Residue replacements in a two-helix minibinder against a DUF465 domain-containing protein

The target is a DUF465 domain-containing protein from Oecophyllibacter saccharovorans, and the sequence used here may be one domain of it.

Target sequence: MTDEKALRHLASELSTLSKDFNHLRNKALEEHHAERTPQAGAFEVESETLDEAINQLEQIENERKAGPLSAESEKKVTLLHKLVTDMKGKLPVDRK

The binder is a minibinder of 66 residues, with two helices that supply its contacts.

Starting binder sequence: MSEEERRRYIRERRRYRRKLERLIEIAERILEESGGPDERLEAIIEIGEFMHAVVTAQIEYLERAA

Predicted starting complex, target first:
């Protein structure tokens, strides 16, 4: 059961948590800017994963416009859901 | 962080955010073509929107640091 007050509280907590975590991450990056080379590589891997997801979605859209999705393409949508879920779990990235 | 490094990060984050927008748009179009609910596509859209908000916060933080 959810009411308007509870929803506003949850949204505020999520916003605050996201800002606090990103602030700490960015502050750590600023303090260790000589170590930014590994972080640059992480951005590239992150971007390539997103490119792959976009490419697969474009192929699925094209197939859907031409007719029903094949069984193979239905499996791809399921894999994309898992891939995007994994991307969410890595964002924001904080490796001890 | 140098100003050049900061500007580079902002460009990279804005580029990534544009890709998230594209991912969301394509997933939405597929869902509309399907004519019914699809929990997988709905989750992809929801996750994309969440990530978009996080990256937006990252960009805003970096812009204020300038």
């Amino acid at each position: 059961m959810t009411d308007e007050k509870a929803l506003r509280h949850l949204a505020s907590e999520l916003s605050t948590l996201s800002k606090d975590f990103n602030h700490l991450r960015n502050k750590a990056l600023e303090e260790h800017h000589a170590e930014r080379t590994p972080q640059a590589g992480a951005f590239e891997v992150e971007s390539e994963t997103l490119d792959e997801a976009i490419n697969q979605l474009e192929q699925i859209e094209n197939e859907r416009k031409a007719g029903p999705l094949s069984a193979e393409s239905e499996k791809k949508v399921t894999l994309l859901h898992k891939l995007v879920t994994d991307m969410k779990g890595k964002l924001p990235v904080d490796r001890k | 962080m140098s100003e050049e490094e900061r500007r580079r990060y902002i460009r990279e984050r804005r580029r990534y955010r544009r890709k998230l927008e594209r991912l969301i748009e394509i997933a939405e179009r597929i869902l509309e073509e399907s004519g019914g609910p699809d929990e997988r596509l709905e989750a992809i859209i929801e996750i994309g929107e969440f990530m978009h908000a996080v990256v937006t916060a990252q960009i805003e933080y970096l812009e204020r640091a300038a």

The site on the target is largely helical. Its nonpolar side chains include F43, L50, I54, L57, V77, L80 and V84, and among them lie many acidic residues, notably E44, E46, D51, E58, E61 and E74. In the starting model, helix 1 of the binder runs along the target's F43 to E61 stretch, while helix 2 lies mainly against E74 to L91. Every structure here is modelled, and every stated effect on binding comes from a computed judgement of the interface, not from an experiment. Each variant is compared with the running best, at first the starting design, and takes its place only if predicted to bind better.

The first variant carries L23V. In helix 1 of the binder, L23 sits against L50, I54 and L57 of the target. The consequence of L23V for complex formation is, by prediction, a large loss. The model no longer settles on a reliable placement, so no new contacts can be read. Valine is also nonpolar but smaller, and probably fills this greasy patch less well.

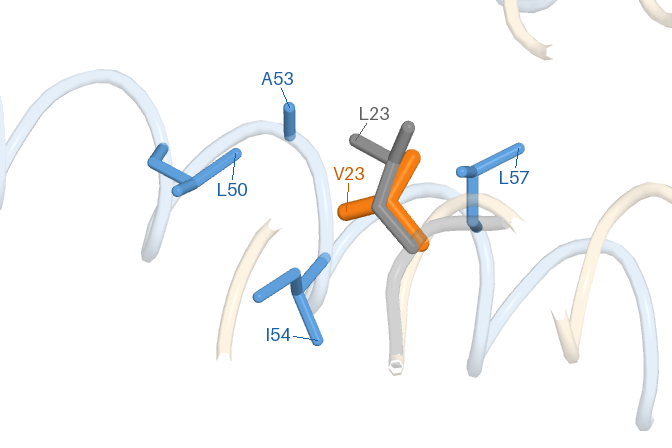
L23V in close-up, old side chain gray, new one orange and target residues L50, A53, I54 and L57 blue, with the variant laid onto the earlier design's pose. These views use one predicted model apiece and draw its polar contacts as dashes; the discussion ignores those that don't recur across predictions.

The next replacement is I26N, one turn further along helix 1. I26 touches the target's L57, E58 and E61. It seems, from the prediction, that the I26N variant binds the target far less strongly than the running best. Again the complex has no dependable modelled arrangement. A likely reason is that asparagine puts a polar group where a nonpolar one had met L57.

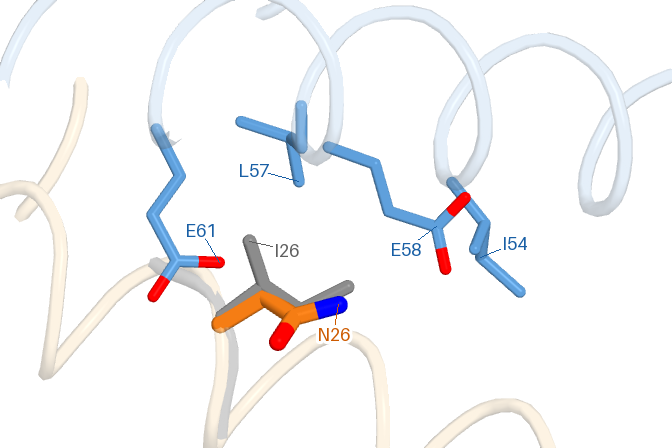
I26N beside target residues I54, L57, E58 and E61, with the variant laid onto the earlier design's pose.

R29Q alters a charged position in helix 1, where R29 lies against E61 of the target and forms a salt bridge with it. With R29Q in place, the binder plausibly binds the target much worse, according to the model. The predicted complex is too uncertain to show what Q29 touches. Glutamine is polar but uncharged, so it cannot keep the salt bridge, which may account for the loss.

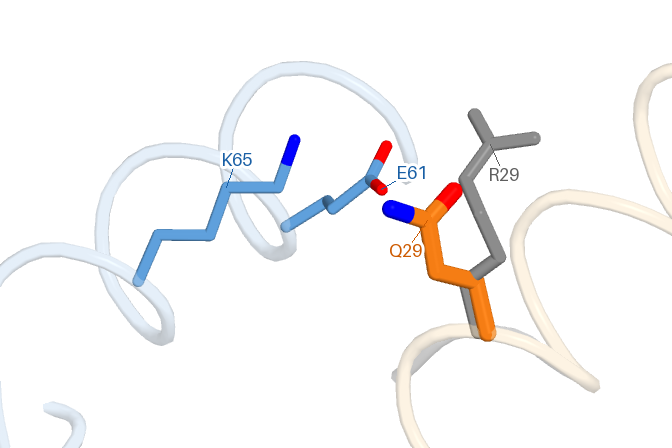
R29Q beside target residues E61 and K65, with the variant laid onto the earlier design's pose.

Q58I falls in helix 2, at a residue with no steady contact to the target. The likely effect of Q58I is that predicted binding gets much weaker. I58 does reach F43 of the target, a nonpolar pairing that looks reasonable by itself, but the binder's pose shifts. The contacts do not explain the size of the loss.

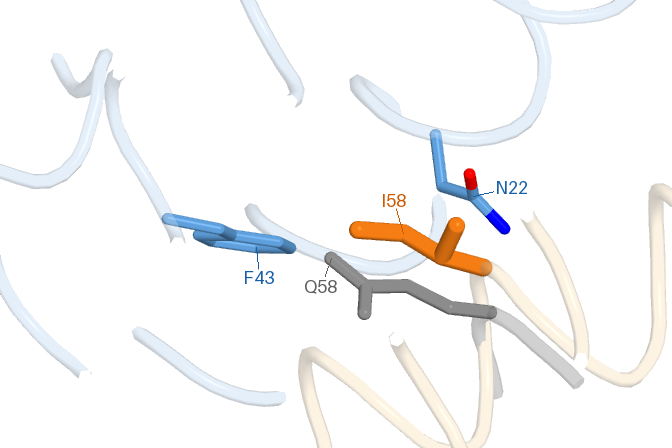
Q58I beside target residues N22 and F43.

S34R lies near the end of helix 1, where S34 makes only marginal contact with R64 of the target. The S34R variant's predicted affinity probably sinks below the running best, a clear loss though not among the largest. R34 rests against R64 and forms a salt bridge with E74, while the binder's I30 loses its contact with L57. Placing arginine beside the target's own arginine may offset the benefit of the new salt bridge.

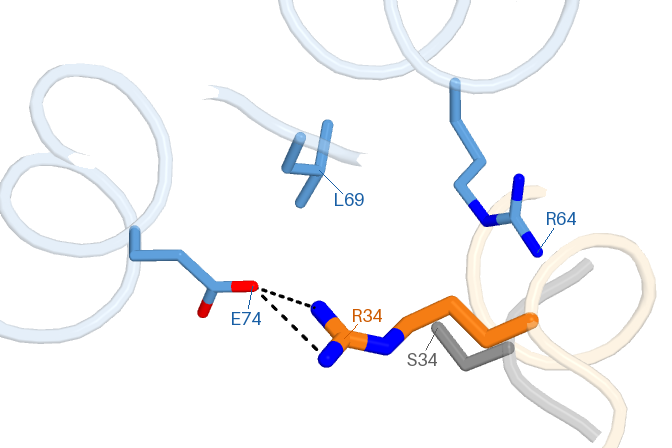
S34R beside target residues R64, L69 and E74.

R40Y removes a charge from helix 2. The side chain of R40 forms a salt bridge with E74 of the target, hydrogen bonds to that residue's backbone and to T78, and also touches V77, T78 and H81. For complex formation, the predicted consequence of R40Y is a large loss. No trustworthy placement emerges for the variant. Tyrosine has no positive charge to offer E74, which is the simplest likely reason.

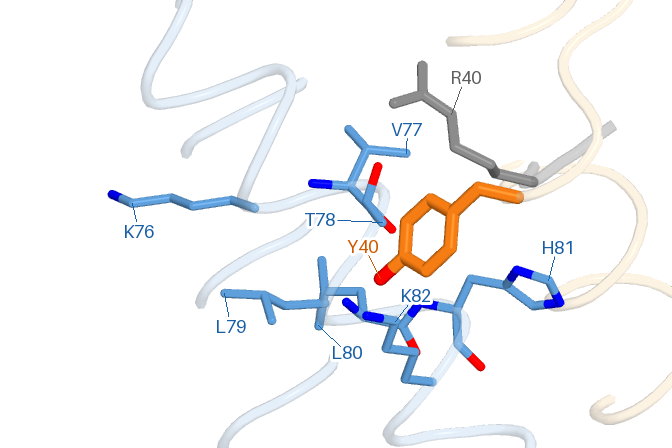
R40Y beside target residues K76 to K82, with the variant laid onto the earlier design's pose.

I44L exchanges one nonpolar side chain for another in helix 2, where I44 meets L80, H81 and V84 of the target. It seems that the I44L variant is predicted to bind the target far less strongly than the running best. The pose shifts, and L44 now touches L57 and V84. Elsewhere in the binder, Y16 gains V45, I47 gains M87 and V54 gains F21, but R40 loses its hydrogen bond to the backbone of E74 and its contact with T78, and I47 loses K88. As leucine is equally greasy, side-chain shape probably matters here.

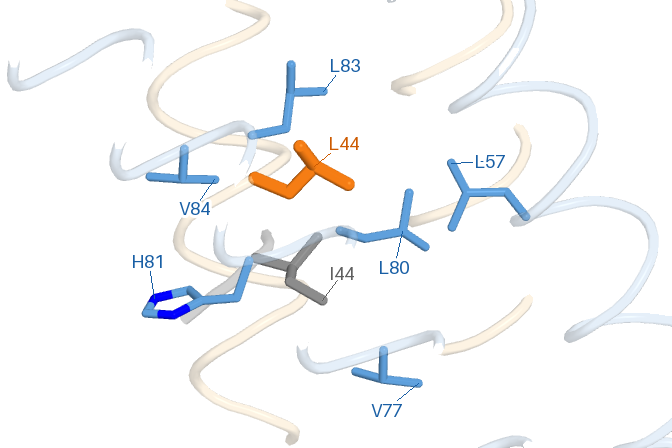
I44L beside target residues L57, V77, L80, H81, L83 and V84.

R22W brings a large aromatic ring to helix 1. R22 lies against I54 of the target and forms a salt bridge with E58. With R22W in place, the binder plausibly binds the target much worse, as far as the prediction shows. The modelled complex is not well determined. Tryptophan cannot replace the charge pairing with E58, and that may be what costs the variant.

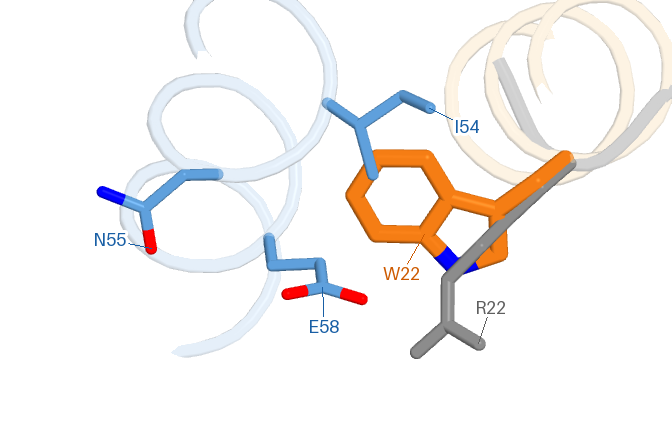
R22W beside target residues I54, N55 and E58, with the variant laid onto the earlier design's pose.

E12R reverses a charge in the first half of helix 1, where E12 only grazes F43 of the target. The likely effect of E12R is that predicted binding gets weaker, by a plain margin. R12 forms a salt bridge with E44, yet the pose shifts. Opposite charges should suit each other, so the contacts do not say why the variant falls behind.

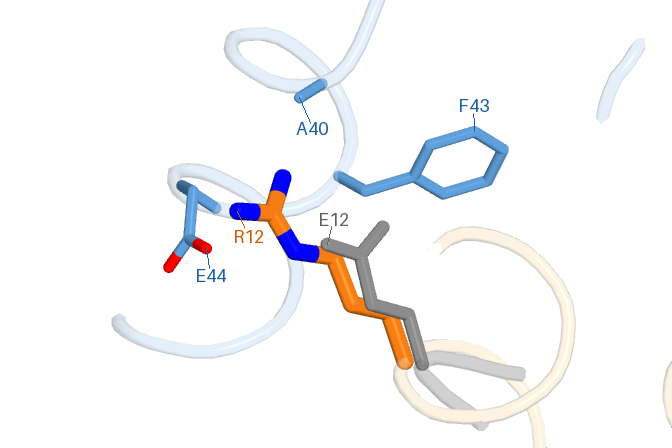
E12R beside target residues A40, F43 and E44.

I44T returns to the helix 2 position that touches L80, H81 and V84 of the target, this time with a smaller and more polar side chain. The I44T variant's predicted affinity probably sinks far below the running best. The model gives no firm arrangement from which to read contacts. Threonine offers less nonpolar surface to L80 and V84, a plausible reason for the loss.

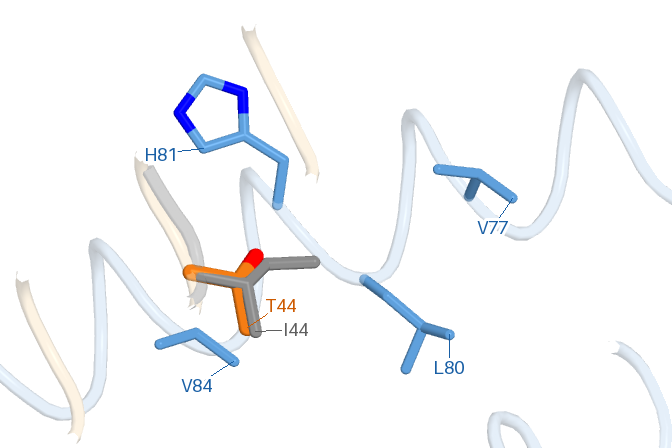
I44T beside target residues V77, L80, H81 and V84, with the variant laid onto the earlier design's pose.

K19Y changes a lysine in the middle of helix 1. K19 forms a salt bridge with D51 of the target, hydrogen bonds to S47, and lies along L50, D51 and I54. The consequence of K19Y for complex formation is predicted to be a large loss. The variant's placement is left unresolved. Tyrosine is not positively charged, so the pairing with D51 is probably given up.

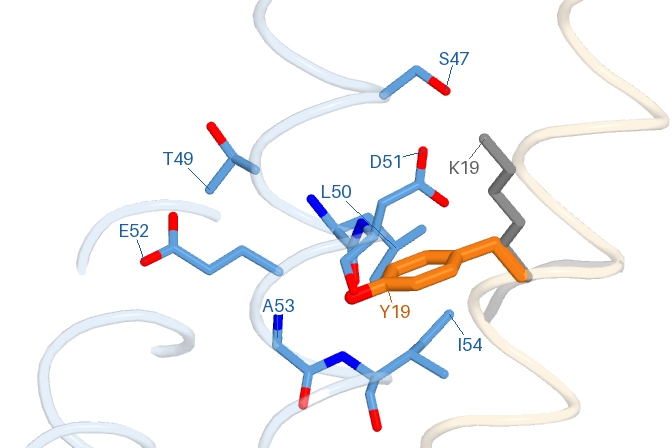
K19Y beside target residues S47 to I54, with the variant laid onto the earlier design's pose.

I47R puts a charge into helix 2, where I47 is in contact with V84, T85 and K88 of the target. It seems that the I47R variant is predicted to bind the target far less strongly than the running best. R47 finds a salt bridge with E46 and touches L83 and M87, but only in a shifted pose. A charged side chain is probably a poor substitute for a nonpolar one beside V84.

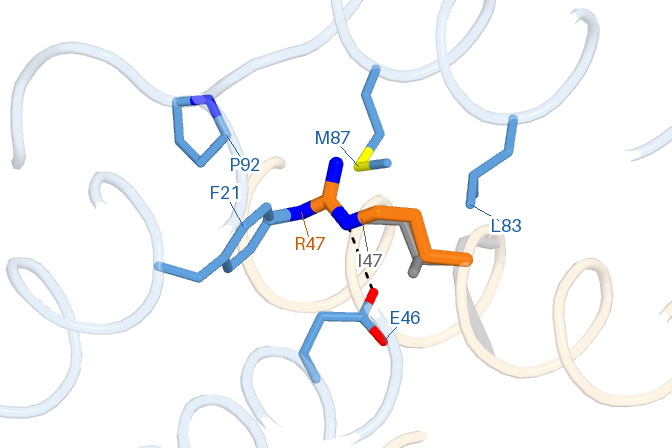
I47R beside target residues F21, E46, L83, M87 and P92, with the old binder laid onto the new pose.

R22A trims the arginine that meets I54 and E58 of the target down to a methyl group. With R22A in place, the binder plausibly binds the target much worse, by the model's account. Once more, no reliable pose is available. Alanine lacks both the charge and the reach of arginine, and the lost charge fits the result for R22W as well.

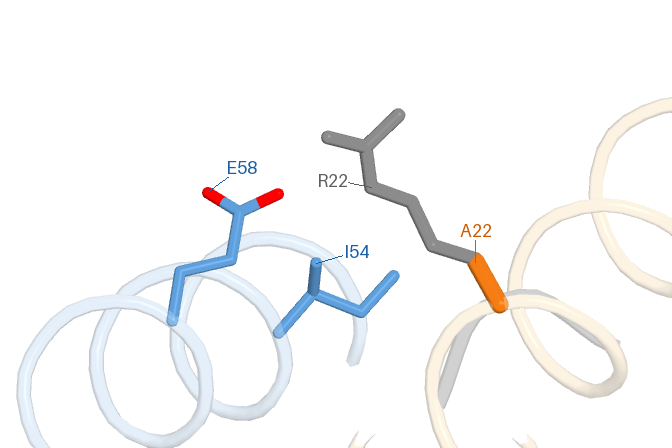
R22A beside target residues I54 and E58, with the variant laid onto the earlier design's pose.

K19F places a purely nonpolar ring where K19 pairs with D51 and S47 of the target and lies along L50 and I54. The likely effect of K19F is that predicted binding gets much weaker. The new contacts remain unknown, because the modelled pose is unreliable. As with K19Y, losing the positive charge opposite D51 is a likely cause.

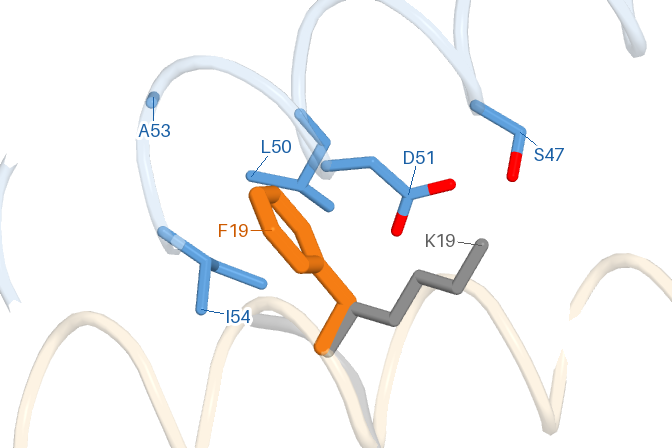
K19F beside target residues S47, L50, D51, A53 and I54, with the variant laid onto the earlier design's pose.

I26R tests a basic side chain at the helix 1 position touching L57, E58 and E61 of the target. The I26R variant's predicted affinity probably sinks far below the running best. No settled complex is modelled. Two acidic neighbours might seem to invite arginine, but like asparagine it replaces the nonpolar side chain that meets L57, which may matter more.

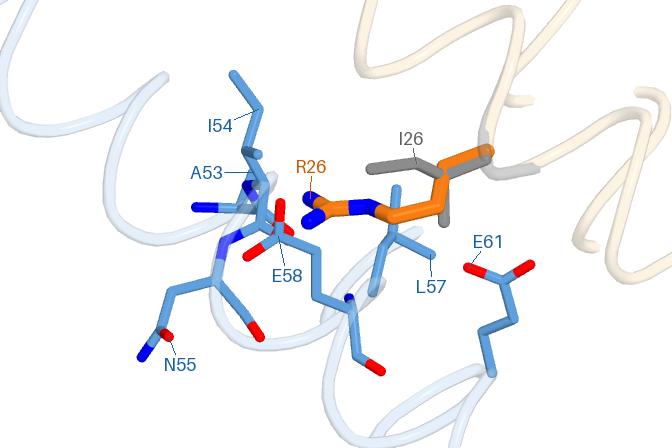
I26R beside target residues A53, I54, N55, L57, E58 and E61, with the variant laid onto the earlier design's pose.

R22Y offers a ring with a hydroxyl group in place of the arginine that touches I54 and pairs with E58 of the target. For complex formation, the predicted consequence of R22Y is a large loss. The variant's pose cannot be relied upon. Tyrosine, like tryptophan and alanine, brings no positive charge to E58.

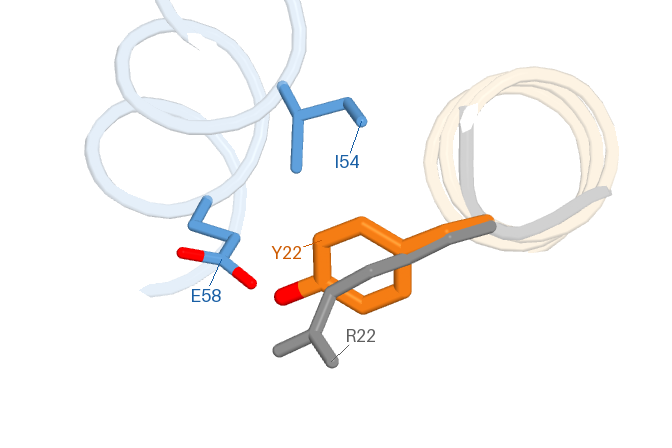
R22Y beside target residues I54 and E58, with the variant laid onto the earlier design's pose.

Y9E acts near the start of helix 1, where Y9 rests against Q39 and F43 of the target. It seems that the Y9E variant is predicted to bind the target more strongly than the running best, so E9 is carried forward. E9 itself has no steady contact, while the binder's Y16 now reaches F43. That gain may help, but the contacts explain the improvement only in part.

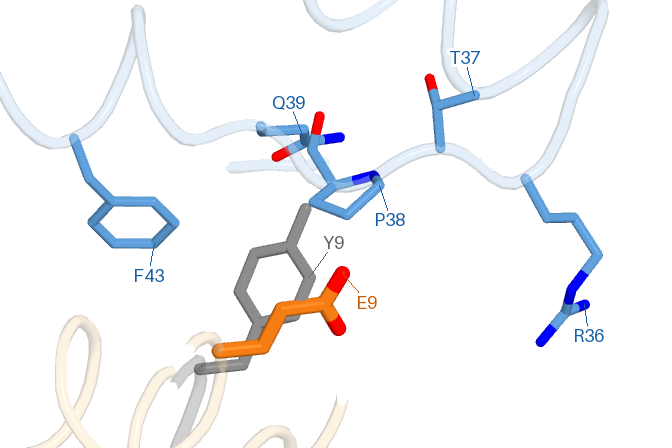
Y9E beside target residues R36, T37, P38, Q39 and F43.

E12V is built on the design containing E9. In that design, E12 has only a slight contact with A40 of the target. With E12V in place, the binder plausibly binds the target better, again by prediction, and V12 joins E9 in the running best. V12 lies against A40, F43 and E44. Nearby, the binder's R8 touches A40 and forms a salt bridge with E44, and the side chain of E9 hydrogen bonds to the backbone of Q39. A nonpolar side chain probably suits A40 and F43 better than a charged one.

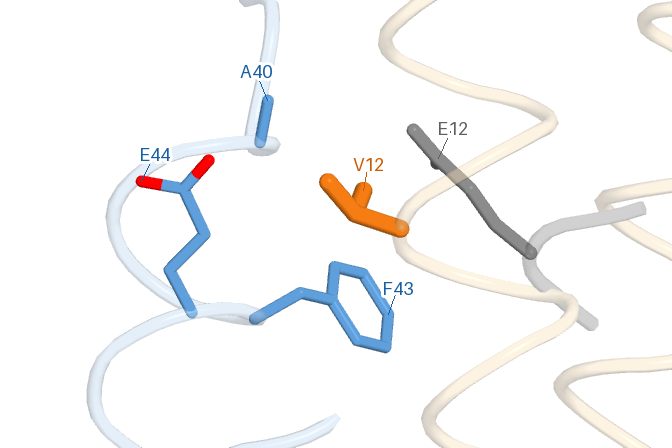
E12V beside target residues A40, F43 and E44.

E5Q, made on the design with E9 and V12, neutralizes a residue near the start of helix 1 that has no steady contact with the target. The likely effect of E5Q is that predicted binding gets neither stronger nor weaker, so E5 is kept. Q5 touches P38, a contact at the edge of the site that seems to add little.

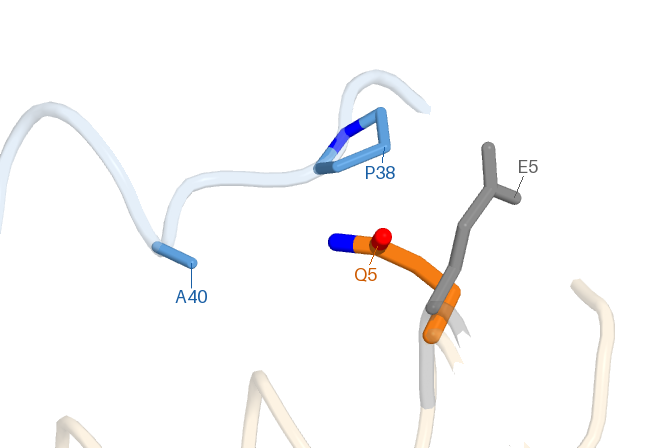
E5Q beside target residues P38 and A40.

The overall best is therefore the starting design with Y9E and E12V, and it is predicted to bind far better than the start.

Final binder sequence: MSEEERRREIRVRRRYRRKLERLIEIAERILEESGGPDERLEAIIEIGEFMHAVVTAQIEYLERAA

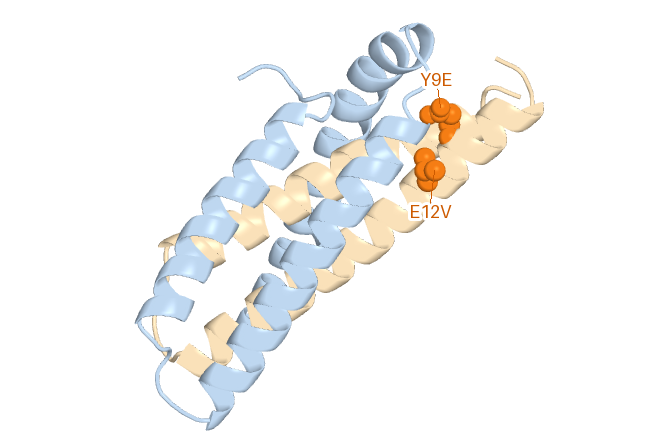
The whole final complex, target pale blue and binder pale orange, with the side chains that differ from the start as orange spheres.

Taken together, the predictions favor a binder that matches the target's alternation of greasy and acidic residues. On helix 1, position 23 favors leucine over valine against L50, I54 and L57, and position 26 favors isoleucine over asparagine or arginine, despite the acids nearby. On helix 2, position 44 favors isoleucine over both leucine and threonine, and position 47 favors isoleucine over arginine.

Between these contacts, basic side chains appear to carry much of the interface: K19 opposite D51, R22 opposite E58, R29 opposite E61 and R40 opposite E74. Every replacement tried at these four positions removes the positive charge and is predicted to be much worse. Swapping lysine for arginine, or the reverse, remains untested.

Near A40 and F43, the predictions favor glutamate at position 9 and valine at position 12. Valine was tried only with E9 present, and arginine at 12 only with Y9, so how far the two positions depend on each other is open. What to avoid is polarity at the nonpolar contacts, loss of charge opposite the acids, and the assumption that any added contact helps: Q58I, S34R and E12R each gain one and are still predicted to bind worse.